The target is an ATPase with chaperone activity from Burkholderiales.

Target sequence: MDGEDQQTEIPPSFLALYADARQRLREPLAVVRQRYELCEDLAQLLTGQALALSQGGSVGDQEVLQRCLAGLRSADSGLSGDEAGWTVQRLAELLGWGWIETGTRAD

Starting nanobody, numbered sequentially along the chain: EVQLVESGGGLVQPGRSLTLSCAASGSSLSGYVMGWYRQAPGKQRELVAAIGDGRTLYADSVKGRFTISRDNAKNSIYLQMNSLRPEDTALYYCARFELDFELTIYWGQGTQVTVSS

Predicted structure:
């Protein structure tokens, strides 16, 4: 058996967007998987443009990611705010960039 | 400055097919993520399909039925829509993702697709 029917496991970080405090999903698993796959695919699609902007030399990695976040949250992107945040985190991971989402810490 | 013009919409019966076209002018489509969004009355606009260099994305509701493609020589993208359902009824927009000083989604005027008996 070629055995590569690897269904992509939904990362815990994405499941958390849809989970209550007891780790139970607020939506059916099939719905959460659909949203995860869309966000993952979008992150993958944006890598080329994000890398090109960073390699242009005038914009640092963090600023590129912040611009993506602002756009995905403020446009009719088709993503919720939490999904946009996850997508940008995933984009950073794909590019090998560190990412600290502004405004995620409250003191 | 890019201008995006959609065409190919219409009224069709369930189970039939349509091909949407999006012609760009003022700028080449090469190197950009391009996509199709749709908006049904009273609903939010949703991403249907997108295409970049060597990668495509489809919303789950259209996987296996819709195919996005790009023809850089014609500076155009297409959406082949098969097995149309009433829930596919919407205004369909061609979109270009631009990441410059901000991520901006440019839109065409839209083309109406109505799937009804």
């Amino acid at each position: 058996m070629d055995g590569e029917d690897q269904q992509t496991e939904i990362p815990p970080s994405f499941l958390a967007l849809y989970a209550d405090a007891r780790q139970r999903l607020r939506e059916p698993l099939a719905v959460v998987r659909q949203r995860y796959e869309l966000c993952e695919d979008l992150a993958q699609l944006l890598t080329g443009q994000a890398l090109a902007l960073s390699q242009g030399g005038s914009v640092g990695d963090q600023e590129v990611l912040q611009r993506c976040l602002a756009g995905l949250r403020s446009a009719d992107s088709g993503l919720s705010g939490d999904e946009a945040g996850w997508t940008v985190q995933r984009l950073a991971e794909l590019l090998g960039w560190g990412w600290i989402e502004t405004g995620t810490r409250a003191d | 400055e890019v201008q995006l013009v959609e065409s190919g919409g219409g009224l069709v019966q369930p189970g039939r097919s349509l091909t949407l076209s999006c012609a760009a002018s003022g700028s080449s489509l090469s190197g950009y993520v391009m996509g199709w969004y749709r908006q049904a009355p009273g609903k939010q606009r949703e991403l249907v399909a997108a295409i970049g260099d060597g990668r495509t994305l489809y919303a789950d509701s259209v996987k296996g039925r819709f195919t996005i493609s790009r023809d850089n020589a014609k500076n155009s993208i297409y959406l082949q829509m098969n097995s149309l359902r009433p829930e596919d009824t919407a205004l369909y927009y061609c979109a270009r993702f631009e990441l410059d000083f901000e991520l901006t989604i440019y839109w065409g005027q839209g083309t109406q697709v109505t799937v009804s008996s």

All structures and outcomes here are computed predictions, and none comes from a binding measurement.

## Round 1: A50Y

Introducing A50Y into the binder greatly decreases its predicted affinity. The binder's Ala50, in CDR2, only grazes target Leu45, and with tyrosine there the complex has no reliable modelled arrangement. The ring is probably too large for the space. The starting design remains the incumbent.

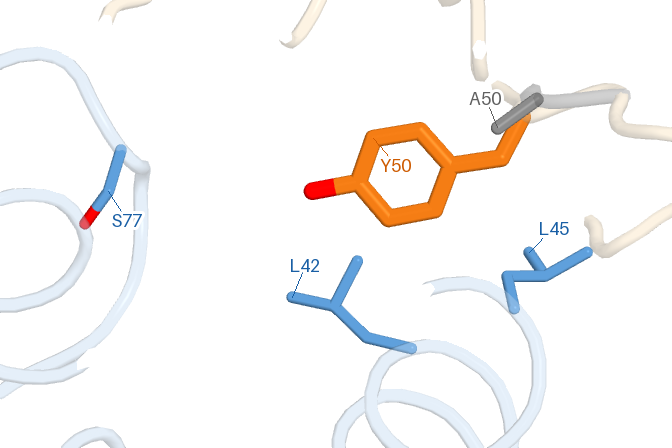
A50Y near target Leu42, Leu45 and Ser77, with the old side chain gray, the new one orange and target residues blue. Dashes in these pictures mark polar contacts in a single prediction; the text follows the consensus of the predictions, so the two can differ.

## Round 2: F97Y

With F97Y, predicted affinity is retained from the incumbent. This CDR3 residue keeps its backbone hydrogen bond to target Gln49 and now rests against Leu42. Binder Leu103 and Trp107 also pick up target Leu46 and Asp76, respectively. The extra contacts bring no clear benefit, so either ring seems acceptable, and phenylalanine stays.

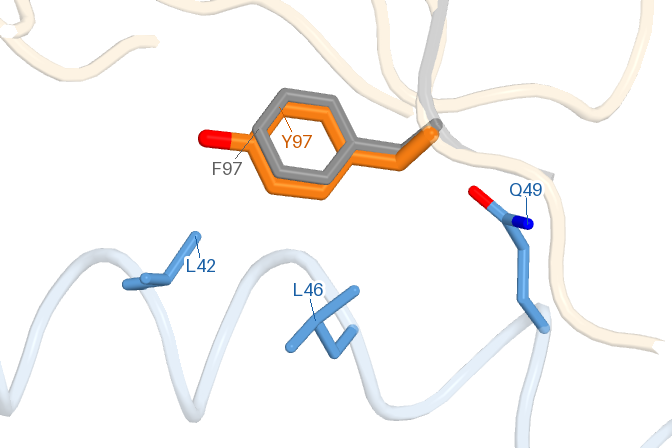
F97Y with target Leu42, Leu46 and Gln49.

## Round 3: A50I/F101E

With A50I/F101E, the binder is expected to bind less avidly. Ile50 reaches target Leu45, while Glu101 in CDR3 keeps the backbone hydrogen bond to target Arg67 but lacks the ring's packing against it. Binder Trp107 gains contact with target Asp76, and binder Tyr37 stops packing against target Ser77. Neither substitution can be blamed separately, and the pair is dropped.

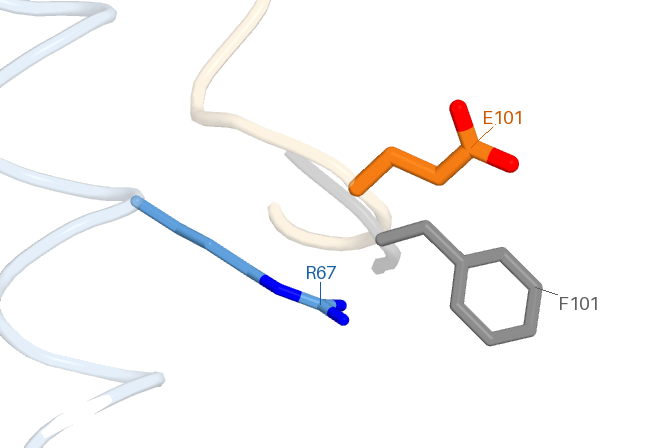
F101E beside target Arg67.

## Round 4: G31H/A50V

Predicted affinity class for G31H/A50V: severely compromised. In CDR1, His31 only brushes target Gln49, as glycine does. Val50 meets target Leu45, but binder Val33 loses its hold on that leucine; Trp107 again gains target Asp76. A larger residue at 50 may crowd Val33, though the histidine could also contribute. The incumbent stands.

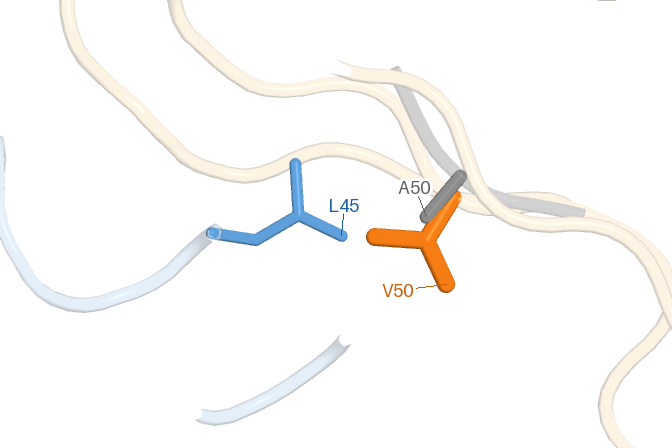
A50V beside target Leu45.

## Round 5: L57D/L99D

Introducing L57D/L99D sharply decreases predicted affinity. In the incumbent, Leu57 of CDR2 lies against target Asp41, Leu42 and Leu45, and Leu99 of CDR3 against target Gln49, Ala50, Leu53 and Cys68. The variant cannot be placed with confidence and is discarded. Burying carboxylates on these largely nonpolar patches is probably costly, but each substitution's share is unknown.

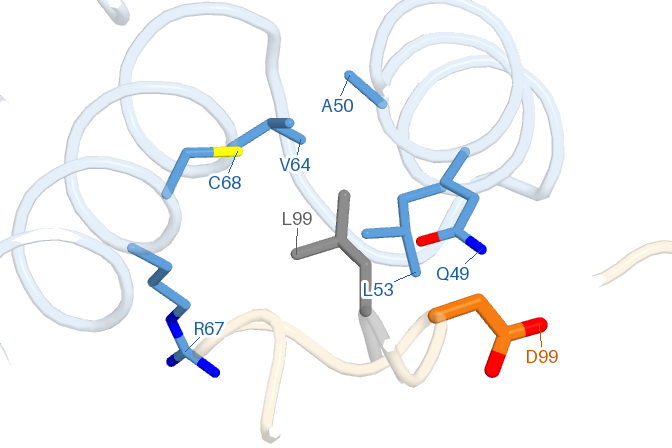
L99D among target Gln49, Ala50, Leu53, Val64, Arg67 and Cys68.

## Round 6: G52R/E102K

With G52R/E102K, predicted affinity improves over the incumbent. Gly52 in CDR2 scarcely reaches target Leu45, whereas Arg52 lies along Leu45 and Gly48 and hydrogen-bonds to Thr47 and the Leu45 backbone. Lys102 in CDR3 only skims target Arg67, like the glutamate before it, along with Ala70 and Gly71. Binder Phe97, Leu103 and Trp107 gain packing against target Leu42, Leu46 and Asp76, respectively.

The contacts suggest a role for arginine's reach and hydrogen-bond donors, although this round does not separate the substitutions. Both enter the new incumbent.

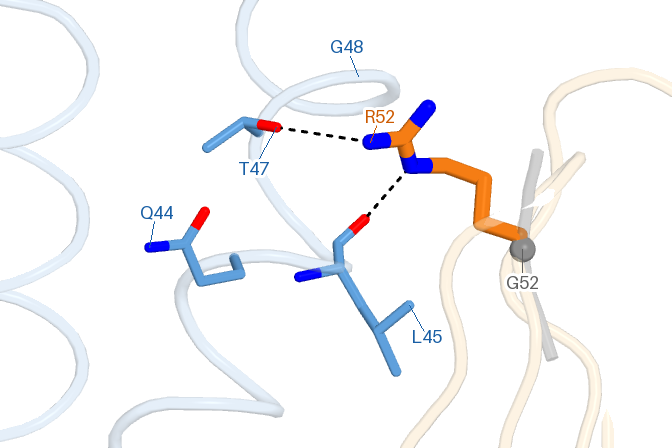
G52R with target Gln44, Leu45, Thr47 and Gly48.

## Round 7: D100A

With D100A, the binder is predicted to bind more avidly. Aspartate and alanine at this CDR3 position make the same backbone hydrogen bond to target Arg67, so the contacts do not explain the gain. Alanine may suit the loop's shape, or avoid the cost of partly shielding a carboxylate from water. D100A is carried forward.

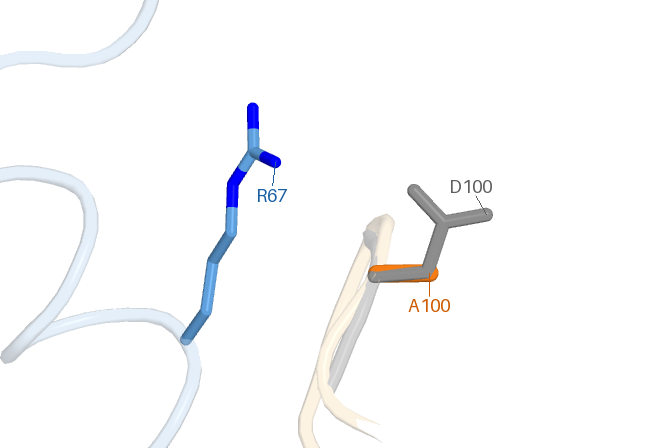
D100A beside target Arg67.

## Round 8: V33Y/L103V

For V33Y/L103V, computed affinity is heavily compromised. Val33 in CDR1 sits against target Leu45 and Leu46 and makes a backbone hydrogen bond to Gln49. Leu103 in CDR3 contacts target Leu46, Cys68 and Leu72, and its backbone bonds to that of Arg67. The variant has no dependable pose. Tyrosine may overfill one site, valine may underfill the other, or both; neither is kept.

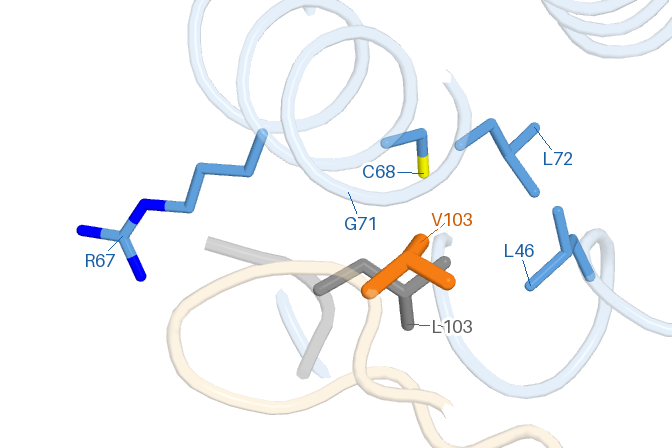
L103V among target Leu46, Arg67, Cys68, Gly71 and Leu72.

## Round 9: R52D

Introducing R52D decreases the binder's modelled affinity. Asp52 still touches target Leu45, but loses the Gly48 contact and the hydrogen bonds to Thr47 and the backbones of Gln44 and Leu45. Binder Arg55 trades its packing against target Gln44 for hydrogen bonds to that residue's backbone and Thr47, apparently without fully compensating. This supports a preference for a long hydrogen-bond donor at 52, and arginine stays.

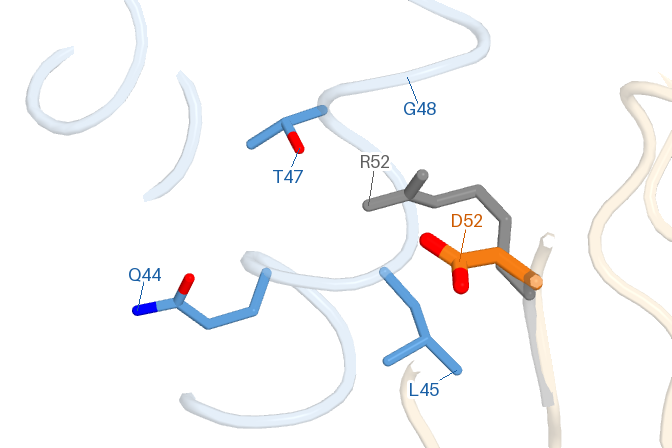
R52D with target Gln44, Leu45, Thr47 and Gly48.

## Round 10: I105D

With I105D, predicted affinity is greatly diminished versus the incumbent. Ile105 in CDR3 leans on Ser77 in a target loop, and the aspartate variant yields no trustworthy placement. The new charge may be repelled by neighbouring target Asp76, or the isoleucine may help hold CDR3 in shape. Ile105 is retained.

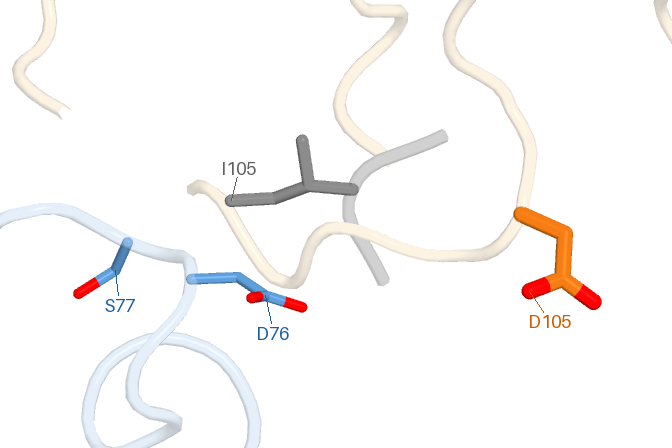
I105D near target Asp76 and Ser77, with the variant laid onto the earlier design's pose.

## Round 11: F101E

With F101E, the binder is expected to hold the target more avidly. In this incumbent, Phe101 makes only glancing contact with target Arg67, and Glu101 does the same, so the contacts offer no explanation. Longer-range attraction to the arginine is plausible, though no salt bridge appears.

F101E joins the incumbent. Its gain casts suspicion on A50I in round 3, but the background differs: there, Phe101 has packing against Arg67 to lose.

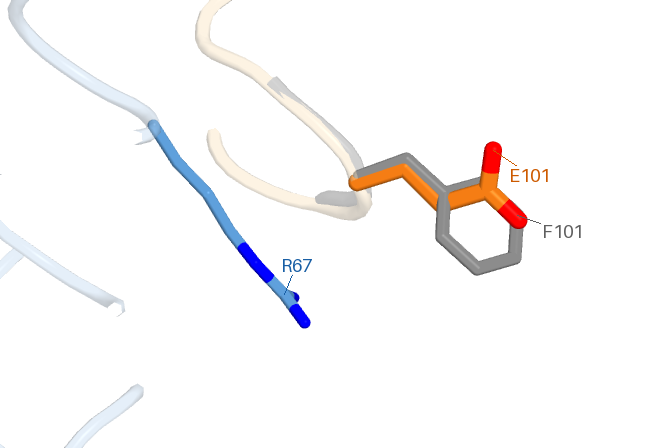
F101E next to target Arg67.

## Round 12: R55L/A100W

Predicted affinity class for R55L/A100W: compromised. Arg55 in CDR2 hydrogen-bonds to target Gln44 and rests on Leu45, while Leu55 hardly reaches either. Trp100 keeps the backbone hydrogen bond to target Arg67 and adds no contact despite its size. Losing the arginine's interactions is a likely cause, but a cost from tryptophan cannot be excluded. Both are dropped.

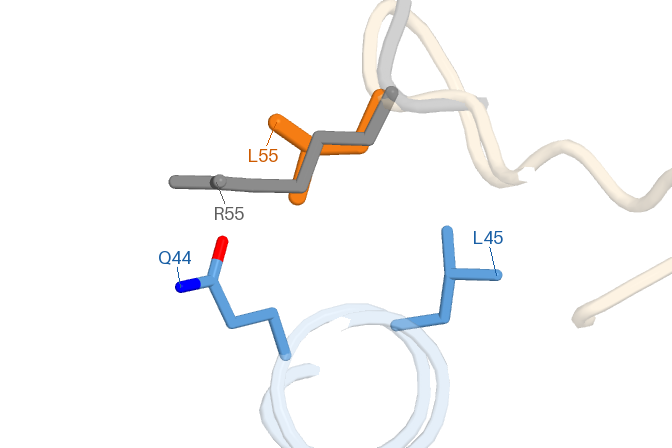
R55L with target Gln44 and Leu45.

## Round 13: I51L

Introducing I51L leaves predicted affinity essentially unchanged. Either isomer at this CDR2 position has only marginal contact with target Leu45, so the branching of the side chain seems to matter little. The incumbent keeps Ile51.

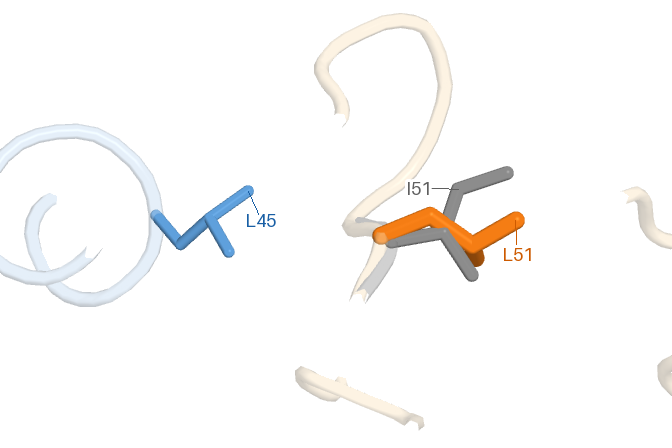
I51L near target Leu45.

## Round 14: L29I

With L29I, computed affinity stays near the incumbent's. Neither side chain at this CDR1 position makes consistent contact with the target, which fits a neutral result for so conservative a substitution. It is not carried forward.

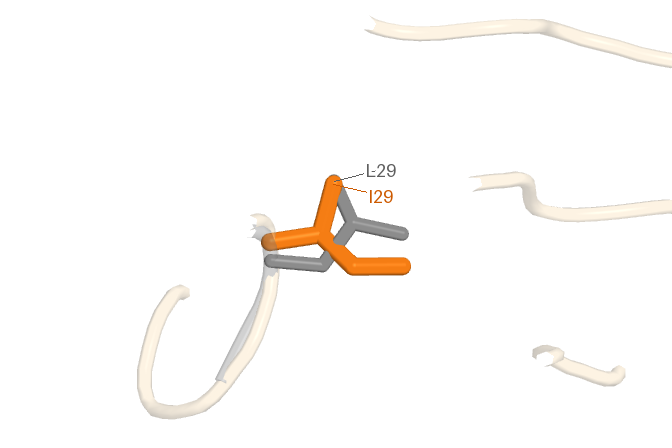
L29I, with no target residue close enough to be drawn.

## Round 15: L57D

With L57D, the binder is predicted to bind far less avidly. Leucine's packing against target Asp41, Leu42 and Leu45 gives way to a carboxylate close to Asp41, and the binder shifts. Binder Val33 loses its backbone hydrogen bond to target Gln49, and binder Tyr37 lets go of target Ser77. New contacts form between binder Gln44 and target Arg35, and between binder Ala50 and target Leu45.

Lost hydrophobic packing and charge repulsion probably combine here. L57D is rejected; it could alone account for round 5, leaving the effect of L99D unresolved.

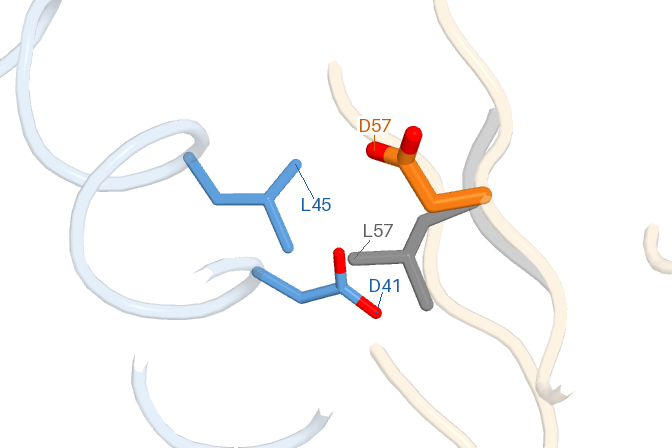
L57D near target Asp41 and Leu45, with the old binder laid onto the new pose.

## Round 16: V33I

For V33I, predicted affinity is about unaltered. Isoleucine preserves valine's packing against target Leu45 and Leu46 and its backbone hydrogen bond to Gln49. The site appears to accept an extra carbon without rewarding it, and Val33 stays.

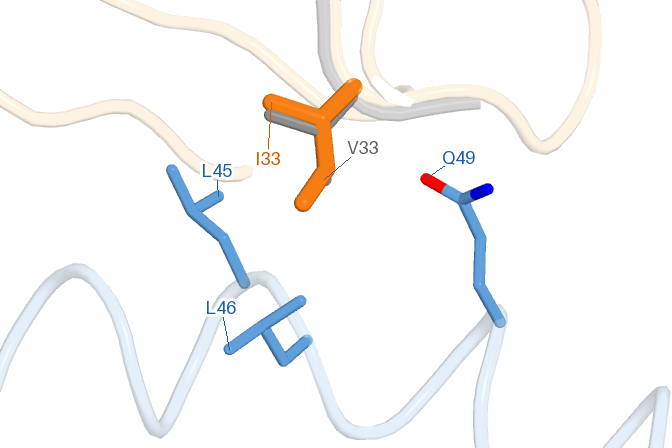
V33I with target Leu45, Leu46 and Gln49.

## Round 17: Y32M

Introducing Y32M leaves modelled affinity much as it is. Tyr32 in CDR1 only grazes target Gln49, while the flexible methionine settles against it. Added contact with this polar residue seems to be worth little, and the incumbent is unchanged.

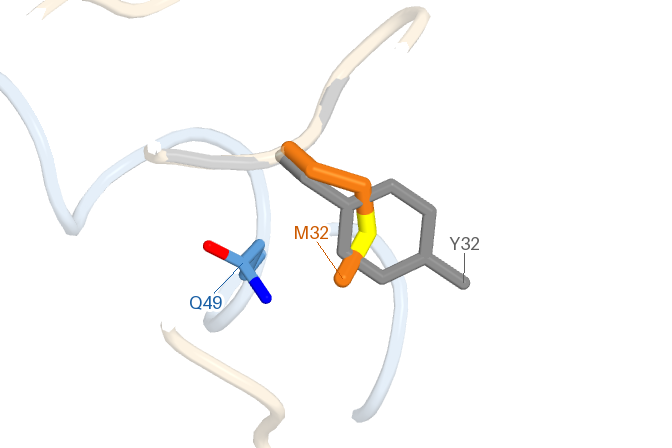
Y32M beside target Gln49.

## Round 18: L103T

With L103T, predicted affinity is diminished versus the incumbent. Thr103 holds no stable target contact, giving up leucine's packing against Leu46, Cys68 and Leu72 and the backbone bond with Arg67. Binder Arg52 and Arg55 lose hydrogen bonds to target Thr47 and Gln44, respectively, and binder Leu99 loses contact with target Arg67. Binder Arg45 gains target Asp76, and binder Thr104 gains target Gly71.

Threonine is probably too short and polar for this hydrophobic patch. A need for leucine's reach would also fit the valine variant in round 8. Leu103 stays.

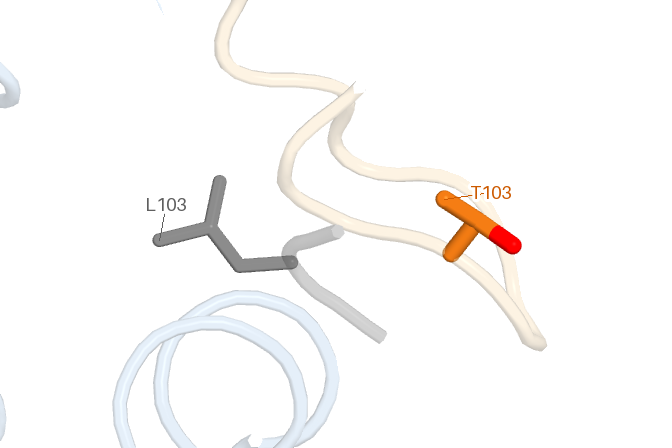
L103T, with the old binder laid onto the new pose and no target residue close enough to be drawn.

## The resulting design

The best design is the incumbent from round 11. It carries G52R/D100A/F101E/E102K and is predicted to bind far better than the starting nanobody, with a confidently modelled interface.

Final sequence: EVQLVESGGGLVQPGRSLTLSCAASGSSLSGYVMGWYRQAPGKQRELVAAIRDGRTLYADSVKGRFTISRDNAKNSIYLQMNSLRPEDTALYYCARFELAEKLTIYWGQGTQVTVSS

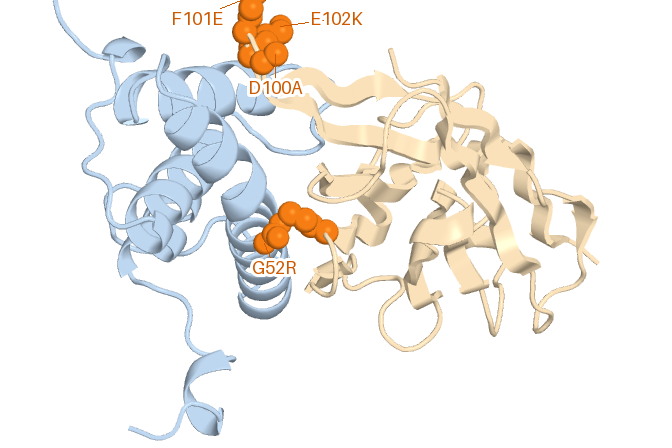
The whole final complex, with the target pale blue, the binder pale orange and side chains that differ from the start as orange spheres.

## What this target wants from a binder

The predictions favor hydrophobic side chains over the target's leucine-rich helices. Binder Val33, Leu57 and Phe97 together cover target Leu42, Leu45 and Leu46, while binder Leu99 and Leu103 extend the coverage to target Leu53, Cys68 and Leu72. Single substitutions support keeping leucine at 57 and 103, and isoleucine at 105 beside the target loop. Position 33 also accepts isoleucine, and 97 accepts tyrosine.

Around this core, the predictions favor arginine at binder position 52, and probably 55, to donate hydrogen bonds near target Gln44 and Thr47. Near target Arg67, they favor alanine at 100 and, in that setting, glutamate at 101. Lys102 is never tested alone. The framework adds untested contacts: binder Tyr37 and Trp107 meet target Ser77 and Asp76, binder Asp60 hydrogen-bonds to target Gln34, and binder Lys63 forms a salt bridge with target Glu37.

The binder residues to avoid are aspartate at 52, 57 or 105 and a short, polar side chain at 103. Position 50 is best left as alanine: tyrosine is strongly disfavored, and both pairs that enlarge it also lower predicted affinity.